A binder at this site has to satisfy a mixed surface: helices rich in arginine and lysine, with an aspartate, polar amides and small hydrophobic patches set among them. The problem is to cover the nonpolar atoms without stranding a charge away from water.

The target is a Spo0E-like sporulation regulatory protein from Tumebacillus: MDRKKEILQRIVTVHGDRTEQLLDQRIEENRVVLENLRAVGASQNVLTDVEKQYADALHLKEAYYALKDQL

The starting binder is a nanobody (VHH): QVQLVESGGGLVQPGGSLRLSCAASGFVLFIDAMGWYRQAPGKQRELVARFAATGGTNYADSVKGRFTISGDNAKNTVYLQMNSLKPEDTAVYYCNALAEDSLDDDGDYDYWGQGTQVTVSS

In silico complex, binder last:
Amino acid sequence: MDRKKEILQRIVTVHGDRTEQLLDQRIEENRVVLENLRAVGASQNVLTDVEKQYADALHLKEAYYALKDQL
Amino acid sequence: QVQLVESGGGLVQPGGSLRLSCAASGFVLFIDAMGWYRQAPGKQRELVARFAATGGTNYADSVKGRFTISGDNAKNTVYLQMNSLKPEDTAVYYCNALAEDSLDDDGDYDYWGQGTQVTVSS
């Protein structure tokens, strides 16, 4: 039911002790994409979509720390 | 926007080998599986090989023993080593990924590459 926990459980199953490294990698990849789009003056519709994607990556890592002992 | 980029197709003689590669780029939370499908002219697209994030593999009967799928989950990349190629393997080969890309959406989505032509001919 908790979509974040479901996704985190799958990531932990595959990546084990490298899970935090993967989550950090996802955050950095999205940050770079967002910075590049801002630099080229992308439309607000495009920025809103990518900002949501970046926020999702951040929220997933926050959930990881909150749920770490239950995973 | 998840994008799949294939490479490695080409023209080869019967008995030859090719190695296909596919890398996923763009935003993705988690890739559950990647794989290869193929479509010959006038035929339906068929599964060739699938690589699950958990390490499991699955092959079409027609390619078992000749093709090997492998993956690098850290790089979101899948490879297909094709050995002992036959004219019957001639097709467009499509990379596929089953992935989660949003916390708001329910379930996985299929993403497809543009396809790479493999031609096995004398």
């Amino acid at each position: 039911m908790d979509r974040k926990k479901e996704i985190l459980q799958r990531i932990v199953t595959v990546h084990g002790d490298r899970t935090e490294q993967l989550l950090d990698q996802r955050i950095e990849e999205n940050r770079v994409v967002l910075e590049n789009l801002r630099a080229v003056g992308a439309s607000q519709n495009v920025l809103t979509d990518v900002e949501k994607q970046y926020a999702d990556a951040l929220h997933l890592k926050e959930a990881y720390y909150a749920l770490k002992d239950q995973l | 926007q998840v994008q799949l980029v294939e490479s490695g197709g080409g023209l080869v003689q019967p008995g030859g080998s090719l190695r296909l590669s596919c890398a996923a780029s763009g935003f993705v939370l988690f890739i559950d599986a990647m794989g290869w499908y193929r479509q010959a002219p006038g035929k339906q697209r068929e599964l060739v090989a699938r690589f699950a994030a958990t390490g499991g593999t699955n092959y079409a009967d027609s390619v078992k023993g000749r093709f090997t799928i492998s993956g690098d989950n850290a790089k979101n990349t899948v490879y297909l080593q094709m050995n002992s190629l036959k004219p019957e393997d001639t097709a467009v080969y499509y990379c596929n990924a089953l992935a989660e890309d949003s916390l708001d959406d329910d379930g996985d989505y299929d993403y497809w590459g543009q396809g790479t032509q493999v031609t096995v001919s004398s």

Numbering is sequential along each chain and follows no antibody scheme. Nothing here is measured in a laboratory: every structure and outcome is a computed prediction. Each design adds mutations to the working design, the best binder so far.

## Design 1

Leu29→Lys/Asp108→Trp ranks far worse than the starting nanobody. Originally, Leu29 in CDR1 lies loosely against target residues including Ile7, Ile11 and Leu60, while Asp108 in CDR3 forms a salt bridge with target Arg10. The variant cannot be placed reliably. Either a charge beside nonpolar groups or the lost ion pair could be responsible.

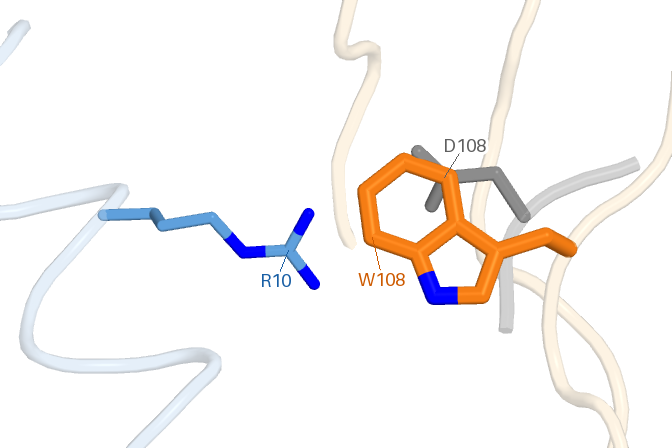
Asp108→Trp near target Arg10, with the old side chain gray, the new one orange and the target blue. Each close-up shows one of several predicted models, with close polar atoms joined by dashes; some don't hold up in repeat predictions, and the text doesn't count them.

## Design 2

Leu103→Arg/Gly107→Glu is predicted to diminish binding sharply. In CDR3, Leu103 rests against target Lys4 and Asp56 and makes backbone hydrogen bonds with Arg3 and Asp56; Gly107 only grazes target Arg3. No dependable complex emerges, but arginine plausibly makes a poor substitute for leucine so close to two basic residues.

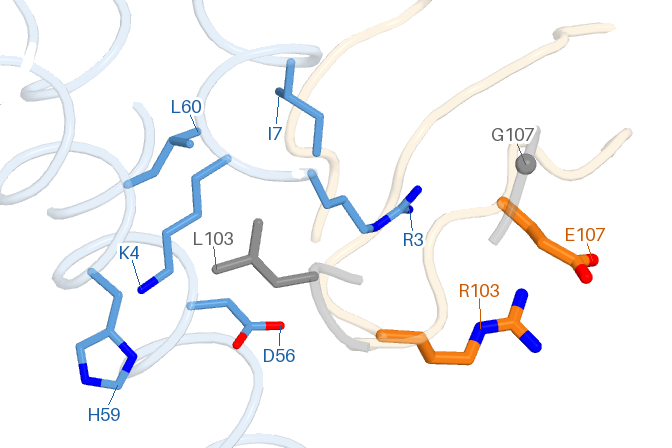
Leu103→Arg/Gly107→Glu with target Arg3, Lys4 and Asp56.

## Design 3

With Ser102→Tyr/Asp104→Gln/Asp106→Thr, the nanobody ranks worse. Before mutation, Ser102 has a backbone hydrogen bond with target Arg3, Asp104 pairs with target Lys52, and Asp106 contributes little contact. The new binding mode is uncertain. Removing two acids from CDR3 may weaken its attraction to this basic surface, and tyrosine may crowd the loop.

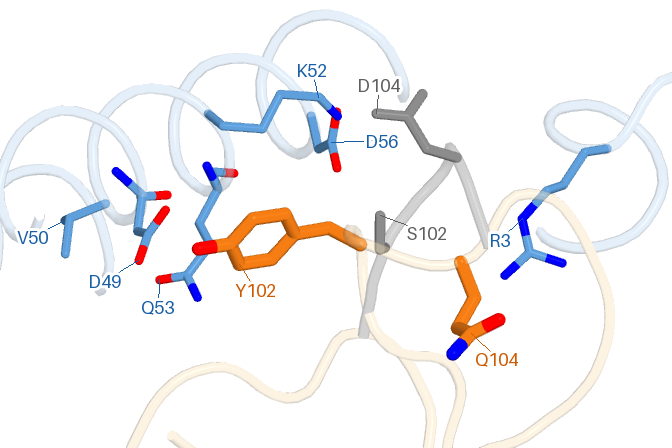
Ser102→Tyr/Asp104→Gln near target Arg3, Lys52, Gln53 and Asp56.

## Design 4

Phe27→Thr/Ser102→Thr leaves the ranking about unchanged and is not kept. The binder shifts: where Phe27 lay against target Asn30 and Gln53, Thr27 meets Leu22, Gln25 and Arg26 and hydrogen-bonds with Arg26 and Glu29. Binder Leu29 gains contacts too, but positions 102 and 103 lose their backbone bonds with target Arg3. The gains and losses apparently cancel.

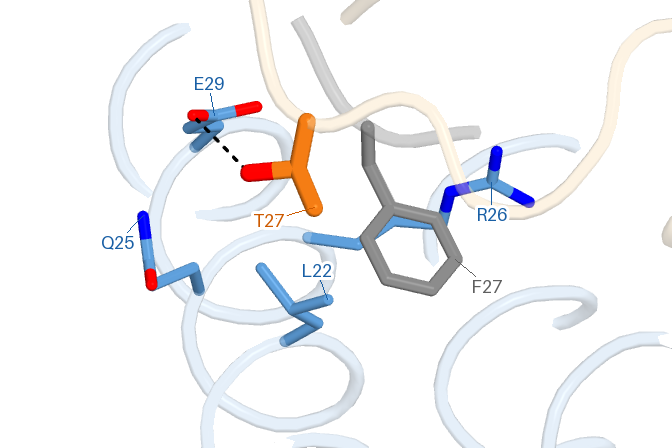
Phe27→Thr with target Leu22, Gln25, Arg26 and Glu29.

## Design 5

The Ser102→Ile/Asp105→Glu/Gly107→Asn design is predicted to bind more weakly. All three positions lie near target Arg3, with Ser102 and Asp105 engaging it through backbone hydrogen bonds. The variant has no well-defined placement. Since charge is preserved, the likelier cost is that larger side chains disturb the shape of CDR3.

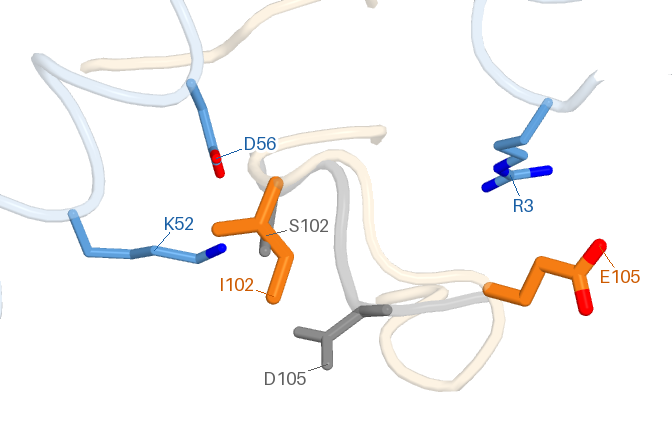
Ser102→Ile/Asp105→Glu beside target Arg3, Lys52 and Asp56.

## Design 6

Phe27→Thr/Val28→Phe, in CDR1, ranks worse. In the working design, Phe27 covers target Asn30 and Gln53, and Val28 has a backbone hydrogen bond with target Arg26. The mutations effectively move an aromatic ring one place along the loop, but the resulting structure is too uncertain to explain the decline.

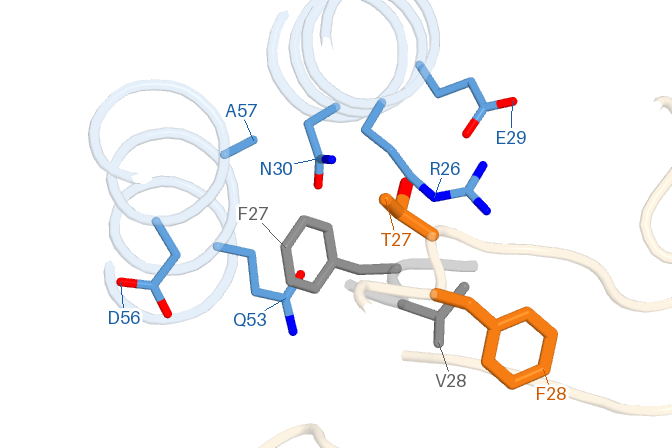
Phe27→Thr/Val28→Phe near target Arg26, Asn30 and Gln53.

## Design 7

Val28→Phe/Phe30→Tyr is predicted to boost binding and becomes the working design. Phe28 keeps the backbone bond with target Arg26 and now also lies against that residue. Binder position 30 moves from target Arg10, Ile11 and Val14 to Ile11, His15 and Leu22, adding a hydrogen bond to His15. Tyrosine seems suited to this hydrophobic patch with a polar edge, though neither mutation is tested alone.

Elsewhere, binder Leu29 gains contact with target Ala57 and framework Asn73 with target His15, while binder Leu103 loses its backbone bond with target Arg3.

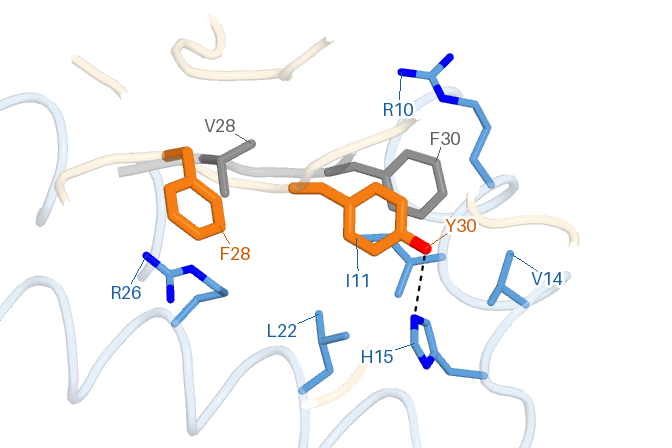
Val28→Phe/Phe30→Tyr with target Ile11, His15, Leu22 and Arg26.

## Design 8

Predicted binding is much weaker with Gly26→Asp/Tyr30→Gln/Asp105→Tyr. Gly26 and Asp105 normally make backbone hydrogen bonds with target Arg26 and Arg3, respectively. No reliable structure shows what replaces them. Glutamine can hydrogen-bond but probably covers target Ile11 and Leu22 less well than a ring, and losing glycine may strain CDR1.

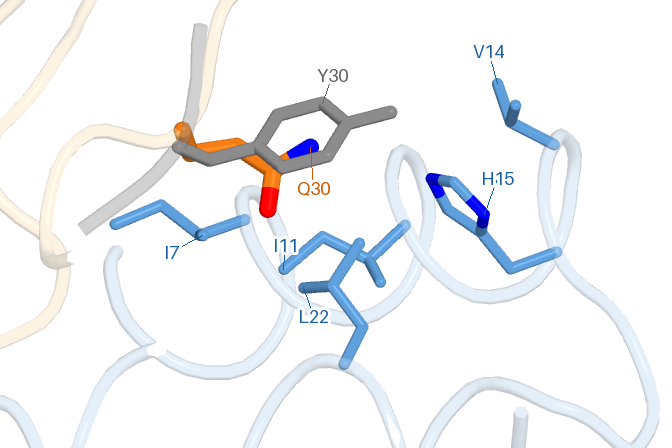
Tyr30→Gln among target Ile11, Val14, His15 and Leu22.

## Design 9

Gly26→Ile/Ser102→Ile/Asp105→Asn ranks far worse. Each original residue takes part in a backbone hydrogen bond, the first with target Arg26 and the others with target Arg3. Such bonds depend on loop geometry, which bulky, β-branched isoleucines could distort, although the variant's own contacts remain unresolved.

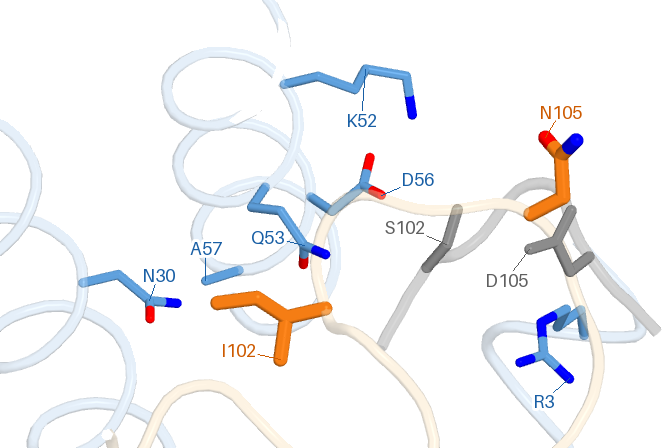
Ser102→Ile/Asp105→Asn near target Arg3, Lys52, Gln53 and Asp56.

## Design 10

Introducing Asp104→Ser/Gly107→Asp is predicted to diminish binding greatly. Asp104 supplies the salt bridge to target Lys52, and Gly107 in the current working design has a backbone bond with target Arg3. The variant finds no convincing position. Its net charge is unchanged, suggesting that the acid's location, the glycine's flexibility or both matter.

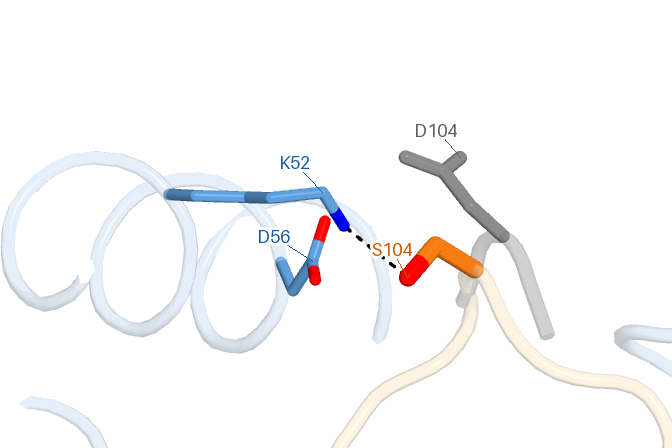
Asp104→Ser beside target Lys52 and Asp56.

## Design 11

Phe27→Trp/Asp104→Ser/Asp105→Ser ranks worse. Trp27 retains phenylalanine's contacts with target Val33, Val50 and Gln53 but loses Asn30. Ser105 keeps the backbone bond with target Arg3 and adds another hydrogen bond to it, whereas Ser104 scarcely reaches target Lys52. The new bond may be too little to offset the lost salt bridge and packing.

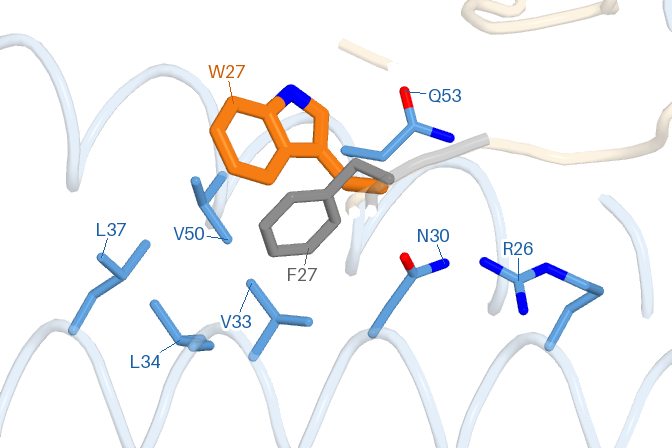
Phe27→Trp with target Asn30, Val33, Val50 and Gln53.

## Design 12

A nanobody carrying Tyr30→Lys/Ser102→Gly is predicted to bind far more weakly. It gives up the ring that lies on target Ile11, His15 and Leu22, and alters a residue whose backbone bond is with target Arg3. Its placement is unclear, but a charge on that largely nonpolar patch and a looser CDR3 are both plausible costs.

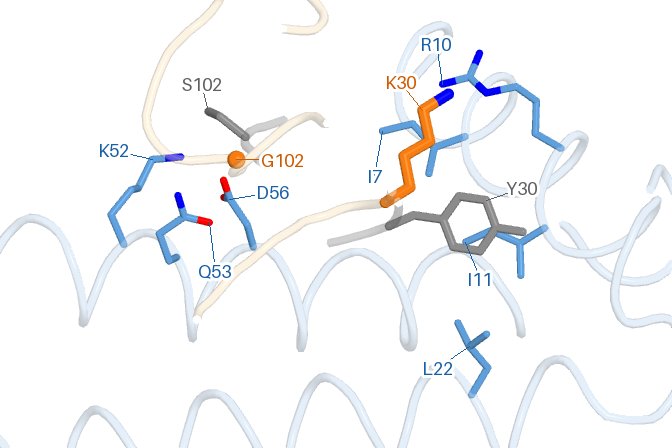
Tyr30→Lys/Ser102→Gly near target Ile11, Leu22, Lys52 and Asp56.

## Design 13

Leu29→Phe/Ser102→Leu ranks far worse. Leu29 ordinarily fits against target Asp56 and Ala57, with Ser102 bonded through the backbone to target Arg3. Both replacements add hydrophobic bulk, and no trustworthy complex results. There may simply be too little room at one or both positions.

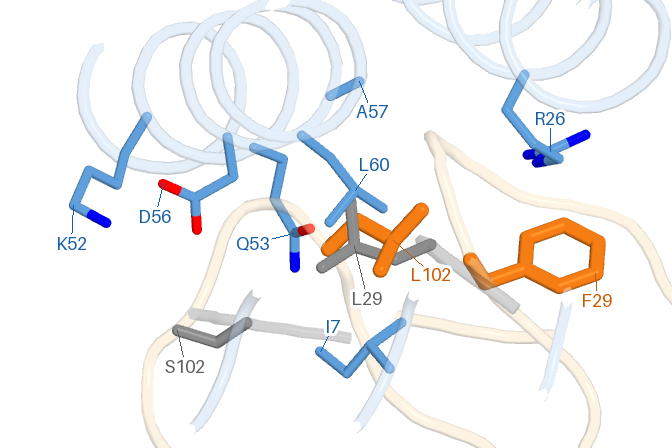
Leu29→Phe/Ser102→Leu with target Lys52, Asp56, Ala57 and Leu60.

## Design 14

Ala53→Leu/Asp101→Gln is predicted to diminish binding. In CDR2, Leu53 settles against target Val14, which alanine hardly reaches, and Gln101 in CDR3 preserves the backbone bond with target Gln53. Binder Phe27 and Thr54 also gain contacts with target Leu37 and Arg10, respectively. These added contacts do not explain the decline.

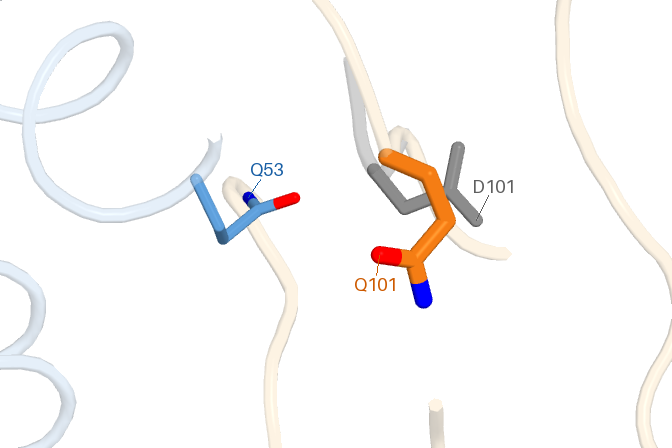
Asp101→Gln beside target Gln53.

## Design 15

With Tyr30→Phe/Asp101→Gly, the design ranks worse. Phe30 returns to target Arg10, Ile11 and Val14, giving up Leu22 and the His15 hydrogen bond. The contacts that binder Leu29 and Asn73 gained in design 7 also disappear, and Gly101 loses the backbone bond with target Gln53. This suggests that the tyrosine hydroxyl helps position CDR1, though the glycine may share the blame.

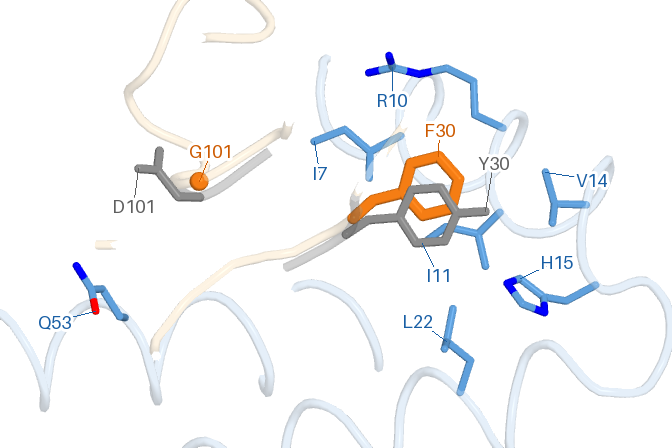
Tyr30→Phe/Asp101→Gly with target Arg10, Ile11, Val14, His15 and Gln53.

## Design 16

The Ala53→Met/Asp101→Ser design is predicted to bind more tightly, and both mutations are carried forward. Met53 makes firm contact with target Val14, and binder Asp32 and Glu100 now pack against target Arg10. Ser101 drops the backbone bond with target Gln53, so that bond appears dispensable. Flexible methionine may fit better than the branched leucine of design 14, but position 101 also differs between them.

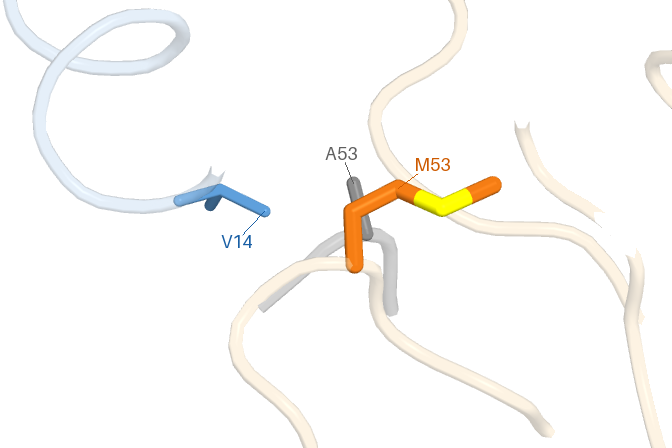
Ala53→Met beside target Val14.

## Design 17

Phe27→Thr/Asp32→Pro ranks better and becomes the working design. Thr27 loses target Val50 but stays against Asn30, Val33 and Gln53, adding backbone and side-chain hydrogen bonds with Gln53. Pro32 gives up a salt bridge to target Arg10. Meanwhile, target Arg3 exchanges binder Glu100 for Asp108 as its ionic partner and gains a backbone bond with binder Asp104.

Threonine plausibly suits the amides here. Designs 4 and 6 contain it without improving, however, so any benefit seems to depend on context, perhaps a CDR1 stiffened by proline.

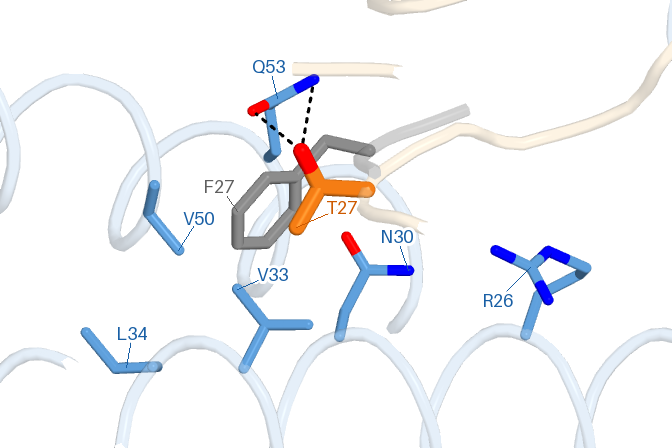
Phe27→Thr among target Asn30, Val33, Val50 and Gln53.

## Design 18

Met53→Ala/Ser101→Asp/Ser102→Thr is predicted to diminish binding severely. It removes the methionine that reaches target Val14 and changes both the lightly engaged Ser101 and Ser102, which has a backbone bond with target Arg3. Lost CDR2 packing is a reasonable suspect, but there is no dependable structure to confirm it.

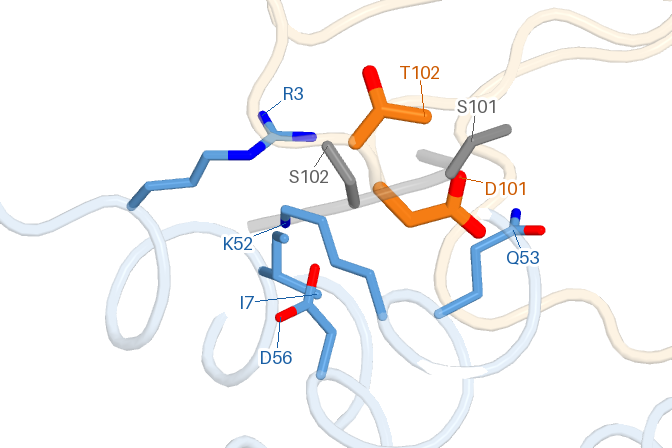
Ser101→Asp/Ser102→Thr near target Arg3, Lys52, Gln53 and Asp56.

## Design 19

Ser101→Asp/Ser102→Thr/Tyr109→Gly ranks better and is kept. Asp101 restores the backbone bond with target Gln53, while Thr102 retains the one with target Arg3 and adds contact with Lys52. Binder Gln1 and Leu103 gain backbone bonds with target Gln53 and Arg3, respectively, and binder Gly26 loses one with target Glu29. Position 109 has no consistent target contact before or after.

Design 18 shares the mutations at 101 and 102, so the contrast points to keeping Met53, an indirect effect of Gly109, or both.

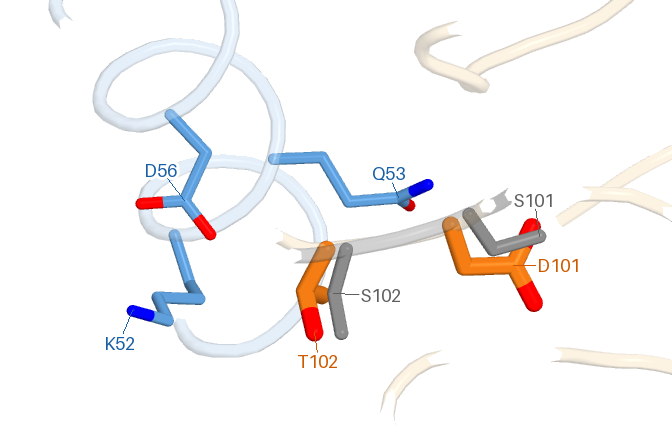
Ser101→Asp/Ser102→Thr with target Lys52, Gln53 and Asp56.

## What this target wants

Design 19 is the best overall, ranking far better than the start with a confidently predicted interface. Its net mutations are Phe27→Thr/Val28→Phe/Phe30→Tyr/Asp32→Pro/Ala53→Met/Ser102→Thr/Tyr109→Gly.

Its sequence is: QVQLVESGGGLVQPGGSLRLSCAASGTFLYIPAMGWYRQAPGKQRELVARFAMTGGTNYADSVKGRFTISGDNAKNTVYLQMNSLKPEDTAVYYCNALAEDTLDDDGDGDYWGQGTQVTVSS

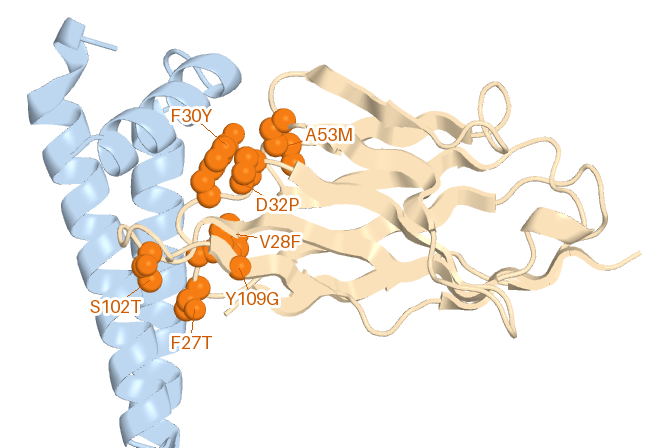
The whole final complex, with the target pale blue, the binder pale orange and side chains that differ from the start as orange spheres.

In CDR1, the predictions favor packing combined with hydrogen bonds: tyrosine at 30 for target Ile11, His15 and Leu22, phenylalanine at 28 for target Arg26, and leucine at 29 for target Asp56 and Ala57. Alongside Pro32, they favor threonine at 27 against target Gln53. In CDR2, methionine is preferred at 53, near target Val14.

In CDR3, they favor specifically placed acids, with binder Glu100, Asp104 and Asp108 meeting target Arg10, Lys52 and Arg3, respectively. Serine or threonine at 102, leucine at 103 and glycine at 107 support the backbone bonds around target Arg3.

The predictions disfavor designs with lysine at binder position 29 or 30, arginine at 103, large side chains at 102, or replacements for Gly26, Asp104, Asp105 or Gly107. Because every design changes several residues, these preferences are best supported in the combinations described.